# A nanobody against an archaeal cupin protein

The surface this nanobody covers is mostly loops, with a few strand and helix residues at one side, and it mixes prolines and aromatic rings with charges of both signs. It belongs to a cupin type-2 domain-containing protein from a Thermoproteota archaeon.

Target: MSDTFLFYPANCTVEPVVGRIEDVEEEVVSNAVKVYRRWLISRVHGSENFAIRLFRIEKGGMSPPDSHKWEHGVVILSGSGVVTLNGREYEVKPGTFLFIPPGTEHSFRQTGEDDLVFICIIPGYAVPPGK

Starting nanobody: QVQLVESGGGLVRPGGSLRLSCAASGSSISDYILGWYRQAPGKQRELVARITISGTTWYADSVKGRFTISRDNAKNAVYLQMNSLKPEDTAVYYCNAKPWDIDDLEYWGQGTQVTVSS

The two are predicted to dock like this:
């Protein structure tokens, strides 16, 4: 590495992150029913433009209707569920992906025997302080 | 940025009704998703009712058909009409507001006590 870039010293350097989902602390989503979240990549890792979160909805759980300024990118990893987008229901299963545009009213409901687990990507400007 | 103050709690007999009010100040609630939570002694706080910016409502199974959430953006207030009250509805009720433009940020009121007993 050339020393000619000392204008932004090491405090501007973002370290790569490689990790395992099971090592990330899970937190309760208090405005939902039996929903848990892990922040995999976010602002605290130096990601300015997006955050990646893993959600787990236990049997019988759901995330009630929500709508907001930012979009979601979603990929279903395991389990099954129903996602409601502007009042229309979509059954989801592993390998299903979704784009939820800004302002789209949406909700998630677990179905079947297994927890519904999905990746959720949001833009960086939507990330709350401290994440 | 928004400050929330609940009122309307009190003691009521089983089968009675109460109307909780939540007055907001500091910001207009028109861009907030609003909700009511409750917490009984020794239990975790639970979401009871939610109303989206467009007016879509959601209720916990334990209160469906008995409770109604509403919002009045002109008065900067959110309400919970509680009918057919039962002793298990006894709890502190909290008003909650989520801004539409940032995730996982919530504002809470101080709570108002609801007691349902003979």
């Amino acid at each position: 590495m050339s020393d000619t870039f000392l204008f932004y010293p090491a405090n501007c350097t973002v370290e790569p992150v490689v990790g395992r989902i099971e090592d990330v602390e899970e937190e309760v989503v208090s405005n939902a029913v039996k929903v848990y979240r892990r922040w995999l990549i976010s602002r605290v890792h130096g990601s300015e433009n997006f955050a990646i979160r893993l959600f787990r909805i236990e049997k019988g759980g759901m995330s009630p209707p929500d709508s907001h300024k930012w979009e979601h990118g979603v990929v279903i990893l395991s389990g099954s569920g129903v996602v409601t987008l502007n009042g229309r229901e979509y059954e989801v299963k592993p390998g299903t992906f979704l784009f939820i545009p800004p302002g789209t009213e949406h909700s998630f409901r677990q179905t079947g025997e297994d927890d519904l687990v999905f990746i959720c990507i949001i833009p960086g400007y939507a990330v709350p302080p401290g994440k | 940025q928004v400050q929330l103050v609940e009122s309307g709690g009190g003691l009521v007999r089983p089968g009675g009704s109460l109307r909780l009010s939540c007055a907001a100040s500091g910001s207009s609630i028109s861009d907030y998703i609003l909700g009511w939570y409750r917490q009984a002694p020794g239990k975790q706080r639970e979401l009871v009712a939610r109303i989206t910016i467009s007016g879509t409502t959601w209720y916990a199974d334990s209160v469906k058909g008995r409770f109604t959430i509403s919002r009045d953006n002109a008065k900067n207030a959110v309400y919970l009409q509680m009918n057919s009250l039962k002793p298990e509805d006894t709890a502190v009720y909290y008003c909650n507001a989520k801004p539409w433009d940032i995730d996982d940020l919530e504002y809470w009121g101080q709570g108002t006590q609801v007691t349902v007993s003979s």

Numbering is sequential along each chain, with no antibody scheme. All structures and binding effects here are computed, and none is a laboratory measurement.

At the start, the nanobody's CDR2 lies over the target's Pro64, Pro65 and Glu105, while CDR3 reaches from His68, Lys69 and Trp70 to Arg37, Arg53 and Pro128. Each round applies one or more swaps to the running best, initially the starting design.

Round 1. The Trp58Phe variant's predicted binding falls far short of the running best. In CDR2, Trp58 rests against the target's Val33, Met62, Pro64 and Pro65, and with phenylalanine the model finds no reliable pose. The smaller ring probably cannot cover this broad, nonpolar patch.

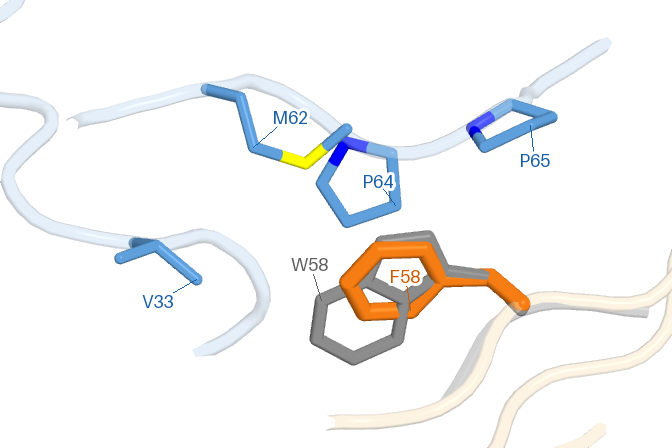
Trp58Phe beside the target's Val33, Met62, Pro64 and Pro65, with the old side chain gray, the new one orange and target residues blue. Here and below, any dashes link polar atoms that lie close in one sampled model; only those that persist from model to model count as bonds in the text.

Round 2. Honestly, Asp101Leu + Glu106Asn looks like a big step backward in predicted binding. Both sit in CDR3, where Asp101 leans on the target's Lys69 and Glu106 grazes Ser30 and Asn31. The variant has no dependable placement, and those modest contacts don't explain why.

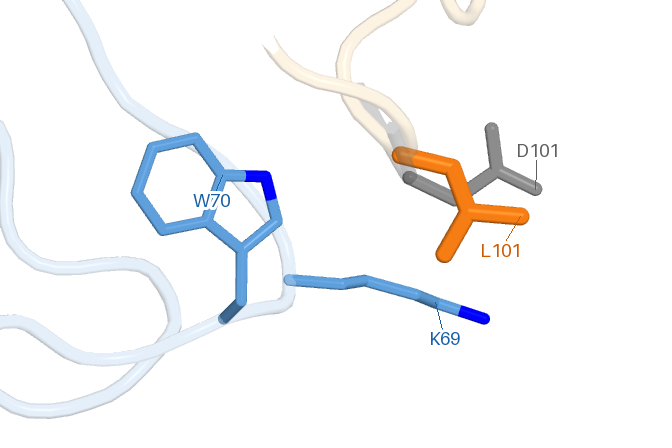
Asp101Leu with the target's Lys69 and Trp70.

Round 3. Here's my read on Glu106His: probably no real difference in predicted affinity. Histidine settles against the target's Asn31, which glutamate only brushed, while the binder's Ile33 loses contact with Asp66. The changes may offset each other, and Glu106 stays.

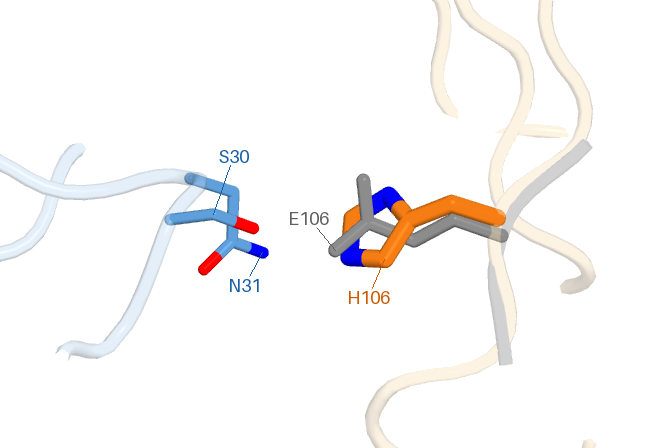
Glu106His with the target's Ser30 and Asn31.

Round 4. So here's the deal with Ile33Leu: it is predicted to bind the target better. In CDR1, isoleucine presses against the target's Asp66, whereas leucine only skims Pro65 and Asp66. The salt bridge from the binder's Lys98 to Asp66 also disappears. Lost contacts don't readily explain a gain, though easing a greasy side chain away from a carboxylate might help. Leu33 joins the running best.

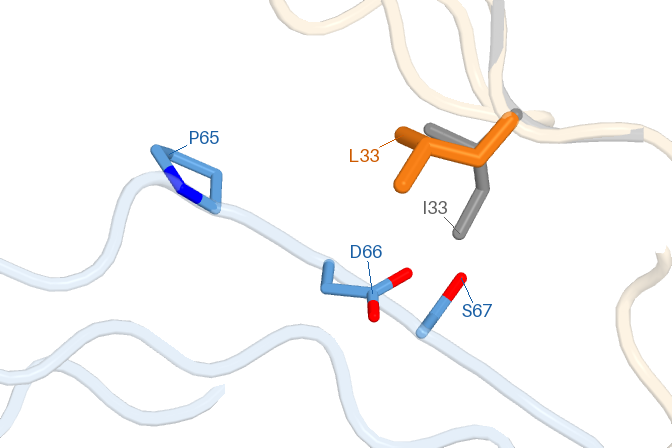
Ile33Leu with the target's Pro65, Asp66 and Ser67.

Round 5. Here is the call for Leu33Phe + Arg50Trp + Asp103Thr: predicted binding is sharply down, with no trustworthy pose. Leu33 has little contact to lose, but CDR2's Arg50 was hydrogen bonding to the target backbone at Asn31 and Pro64. CDR3's Asp103 had a salt bridge to Arg53, contact with Trp70 and a backbone hydrogen bond to Ala126. The new rings may crowd the interface, but no swap can be singled out.

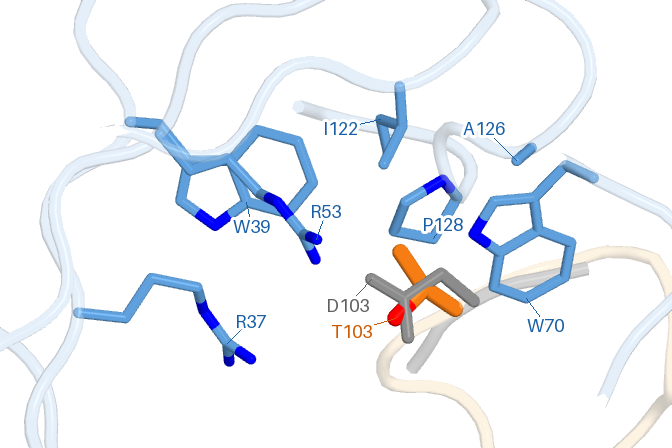
Asp103Thr with target residues including Arg53, Trp70 and Ala126.

Round 6. Under Thr56Val, modelled binding to the target is worse. Valine has nearly threonine's shape and keeps this CDR2 position against the target's Pro65 and Glu105, but it has no hydroxyl to donate to Glu105. That missing hydrogen bond is the likely cost.

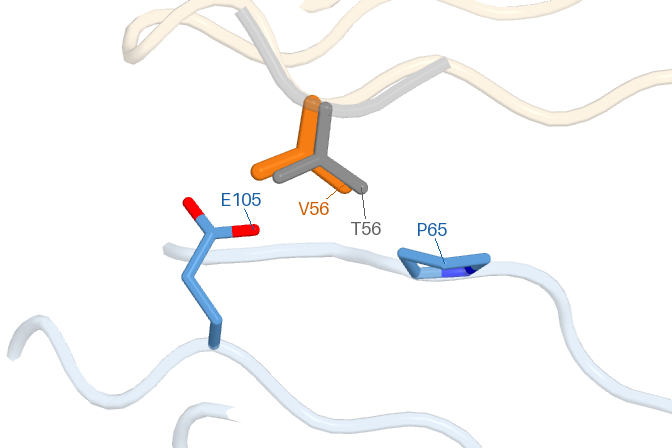
Thr56Val with the target's Pro65 and Glu105.

Round 7. The Asp101Tyr variant's predicted binding parallels the running best. Tyrosine lies against the target's Lys69 just as aspartate does, so a negative charge seems optional here. Asp101 is retained.

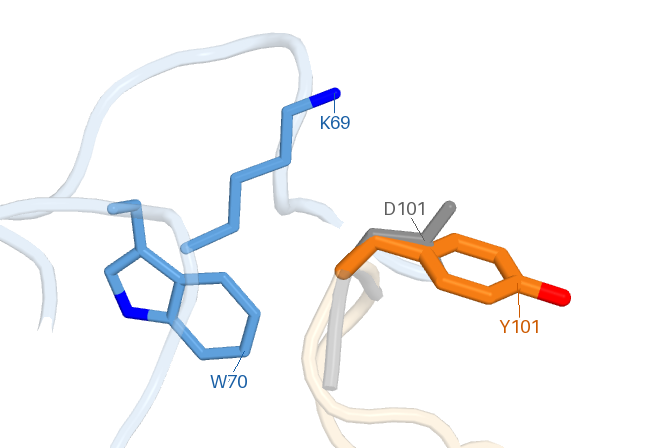
Asp101Tyr with the target's Lys69 and Trp70.

Round 8. Honestly, Ser54Asn + Lys98Glu + Asp104Ala looks like a major setback in computed binding. In CDR2, Asn54 loses serine's hydrogen bond to the target's Glu105. In CDR3, Glu98 hydrogen bonds to Asn31, which lysine hardly reached, but brings negative charge near Asp66. Ala104 escapes the like charge of Glu27 but gives up the Arg37 salt bridge and Pro128 contact. The binder's Arg50 also loses its hold, and new contacts from Trp100 and Asp101 apparently cannot compensate.

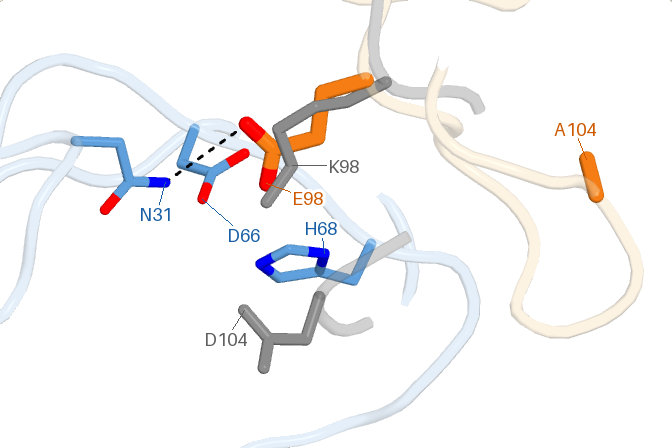
Asp104Ala and Lys98Glu with the target's Asn31, Asp66 and His68, the old binder laid onto the new pose.

Round 9. Here's my read on Arg50Lys: predicted affinity is probably about the same. Lysine keeps the hydrogen bond to the target's Asn31 backbone and still touches Pro64, but drops the hydrogen bond to Pro64's backbone. That bond appears dispensable, though Arg50 remains in the running best.

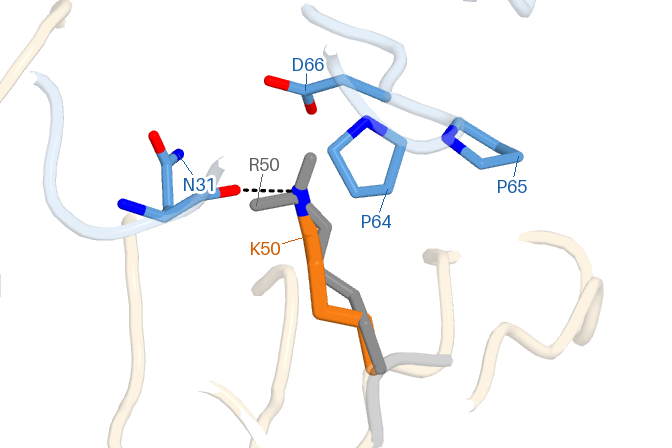
Arg50Lys with the target's Asn31, Pro64, Pro65 and Asp66.

Round 10. So here's the deal with Thr52Arg + Trp100Tyr: it is expected to bind far worse, and the model cannot place it with confidence. CDR2's Thr52 was nestled against the target's Pro65 and hydrogen bonded to Glu105. CDR3's Trp100 lay along His68 and Lys69, pairing backbones with the latter. Arginine may be too long, tyrosine may cover too little, or both.

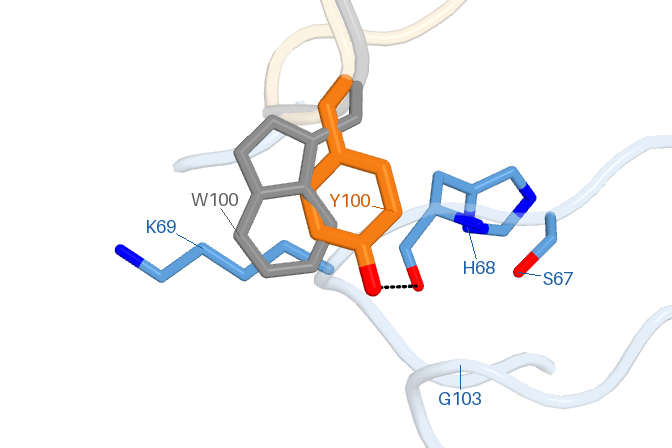
Trp100Tyr with the target's Ser67, His68, Lys69 and Gly103.

Round 11. Here is the call for Ser54Asp + Thr56Leu + Glu106Gly: computed binding is way down, without a convincing pose. The swaps remove two hydroxyls that bond to the target's Glu105 and place a negative charge beside it, a plausible source of trouble. Glycine also removes the hydrogen bond that Glu106 makes to Ser30 in the running best.

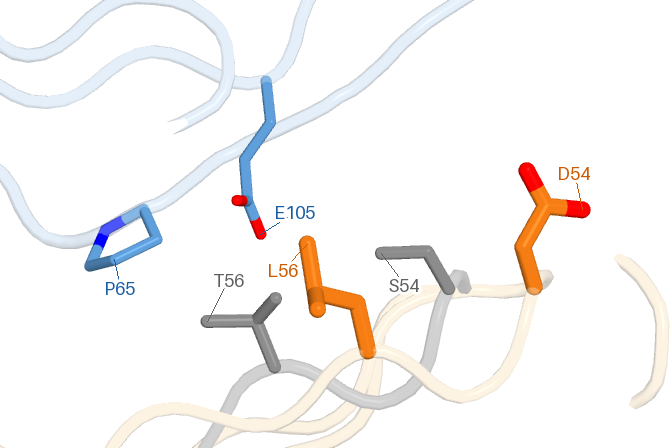
Thr56Leu and Ser54Asp with the target's Pro65 and Glu105.

Round 12. Under Ser54Arg + Asp101Trp + Asp103Phe, predicted binding is much worse, and no reliable pose emerges. Larger side chains replace those meeting the target's Glu105, Lys69 and Arg53, respectively. Position 101 has already accepted a ring, so crowding at 54 or 103 seems likelier, though none is tested alone.

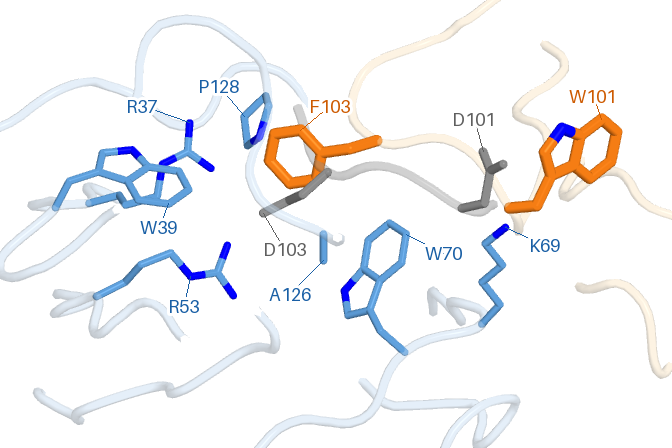
Asp103Phe and Asp101Trp with target residues including Arg53, Lys69, Trp70 and Ala126.

Round 13. The Leu33Gly + Ser54Tyr variant's predicted binding outperforms the running best by a wide margin. Gly33 gives up leucine's faint touch on the target's Pro65 and Asp66. Tyr54 trades serine's hydrogen bond to Glu105 for one to the Gly103 backbone, and lays its ring against Ser67 and Glu105. The binder's Arg50 loses both backbone hydrogen bonds, and its Tyr37 stops resting on Asn31. Tyrosine's reach, the room left by glycine, or both could explain the gain. Both swaps carry forward.

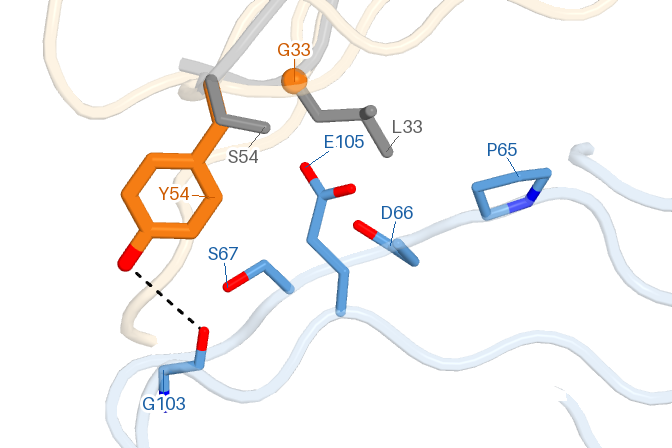
Ser54Tyr and Leu33Gly with the target's Pro65, Asp66, Ser67, Gly103 and Glu105.

Round 14. Honestly, Thr52Leu + Asp104Gly looks like a long step backward in modelled binding, with no credible pose. Leucine cannot supply Thr52's hydrogen bond to the target's Glu105, and glycine cannot supply Asp104's salt bridge to Arg37. Each position has now featured in two large losses, but always alongside other swaps.

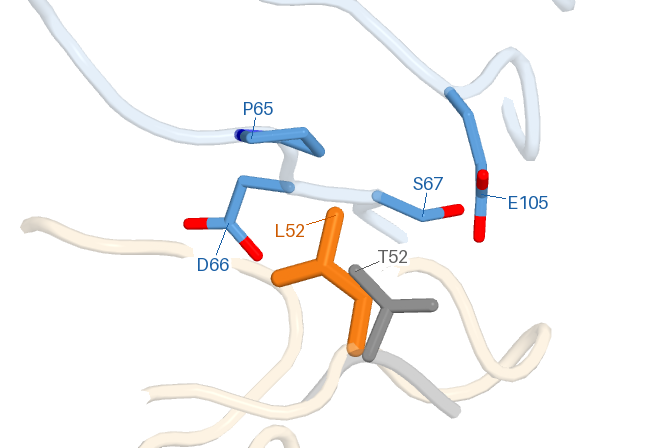
Thr52Leu with the target's Pro65, Asp66, Ser67 and Glu105, the variant laid onto the earlier design's pose.

Round 15. Here's my read on Tyr54Lys + Lys98Thr + Asp103Ala: probably a gain in predicted affinity. Lys54 lets go of the target's Ser67 but keeps the Gly103 backbone hydrogen bond and lies against Glu105, whose charge should suit it. Thr98 merely brushes Asn31 and Asp66, where lysine rested on Asn31. Ala103 loses the Arg53 salt bridge while keeping the Trp70 contact and the backbone bond to Ala126. In the resulting model, the binder's Asp104 pairs with both Arg37 and Arg53, which may cover that loss. Credit cannot be divided, and all three swaps are kept.

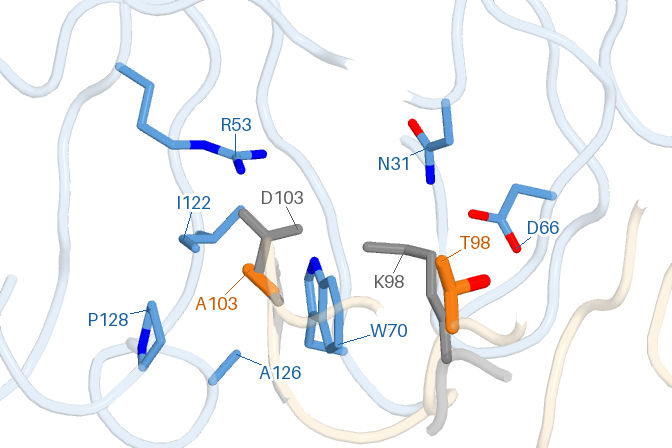
Asp103Ala and Lys98Thr with target residues including Asn31, Arg53, Asp66, Trp70 and Ala126.

That last variant is the best overall. It differs from the start by Ile33Gly + Ser54Lys + Lys98Thr + Asp103Ala, and it has a confidently modelled interface and far better predicted binding.

Final nanobody: QVQLVESGGGLVRPGGSLRLSCAASGSSISDYGLGWYRQAPGKQRELVARITIKGTTWYADSVKGRFTISRDNAKNAVYLQMNSLKPEDTAVYYCNATPWDIADLEYWGQGTQVTVSS

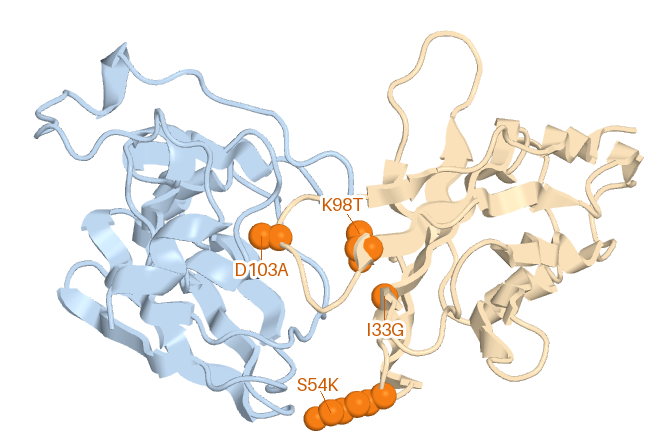
The final complex, with the target pale blue, the binder pale orange and side chains that differ from the start as orange spheres.

So what does this target want? In CDR2, the predictions favor tryptophan at 58 over the target's Met62 and Pro65, and threonine at 56 hydrogen bonding to Glu105. Single swaps support both. The best designs also keep Thr52 bonded to Glu105 and use a long hydrogen bond donor at 54, tyrosine or lysine, to reach the Gly103 backbone. Length alone is no guarantee, since arginine there was part of a large loss.

In CDR3, the favored arrangement has Trp100 along the target's His68 and Lys69, a small residue at 103 bonding backbone to backbone with Ala126, and Asp104 facing the arginines, although these positions were only changed in combination. Binder positions 50, 101 and 106 each tolerate an alternative, and positions 33 and 98 need little contact.

The predictions argue against shrinking Trp58 or removing Thr56's hydroxyl. More tentatively, they warn against replacing Thr52, stripping the charge from Asp104, adding bulk at 103, and placing acidic side chains beside the target's Asp66 or Glu105.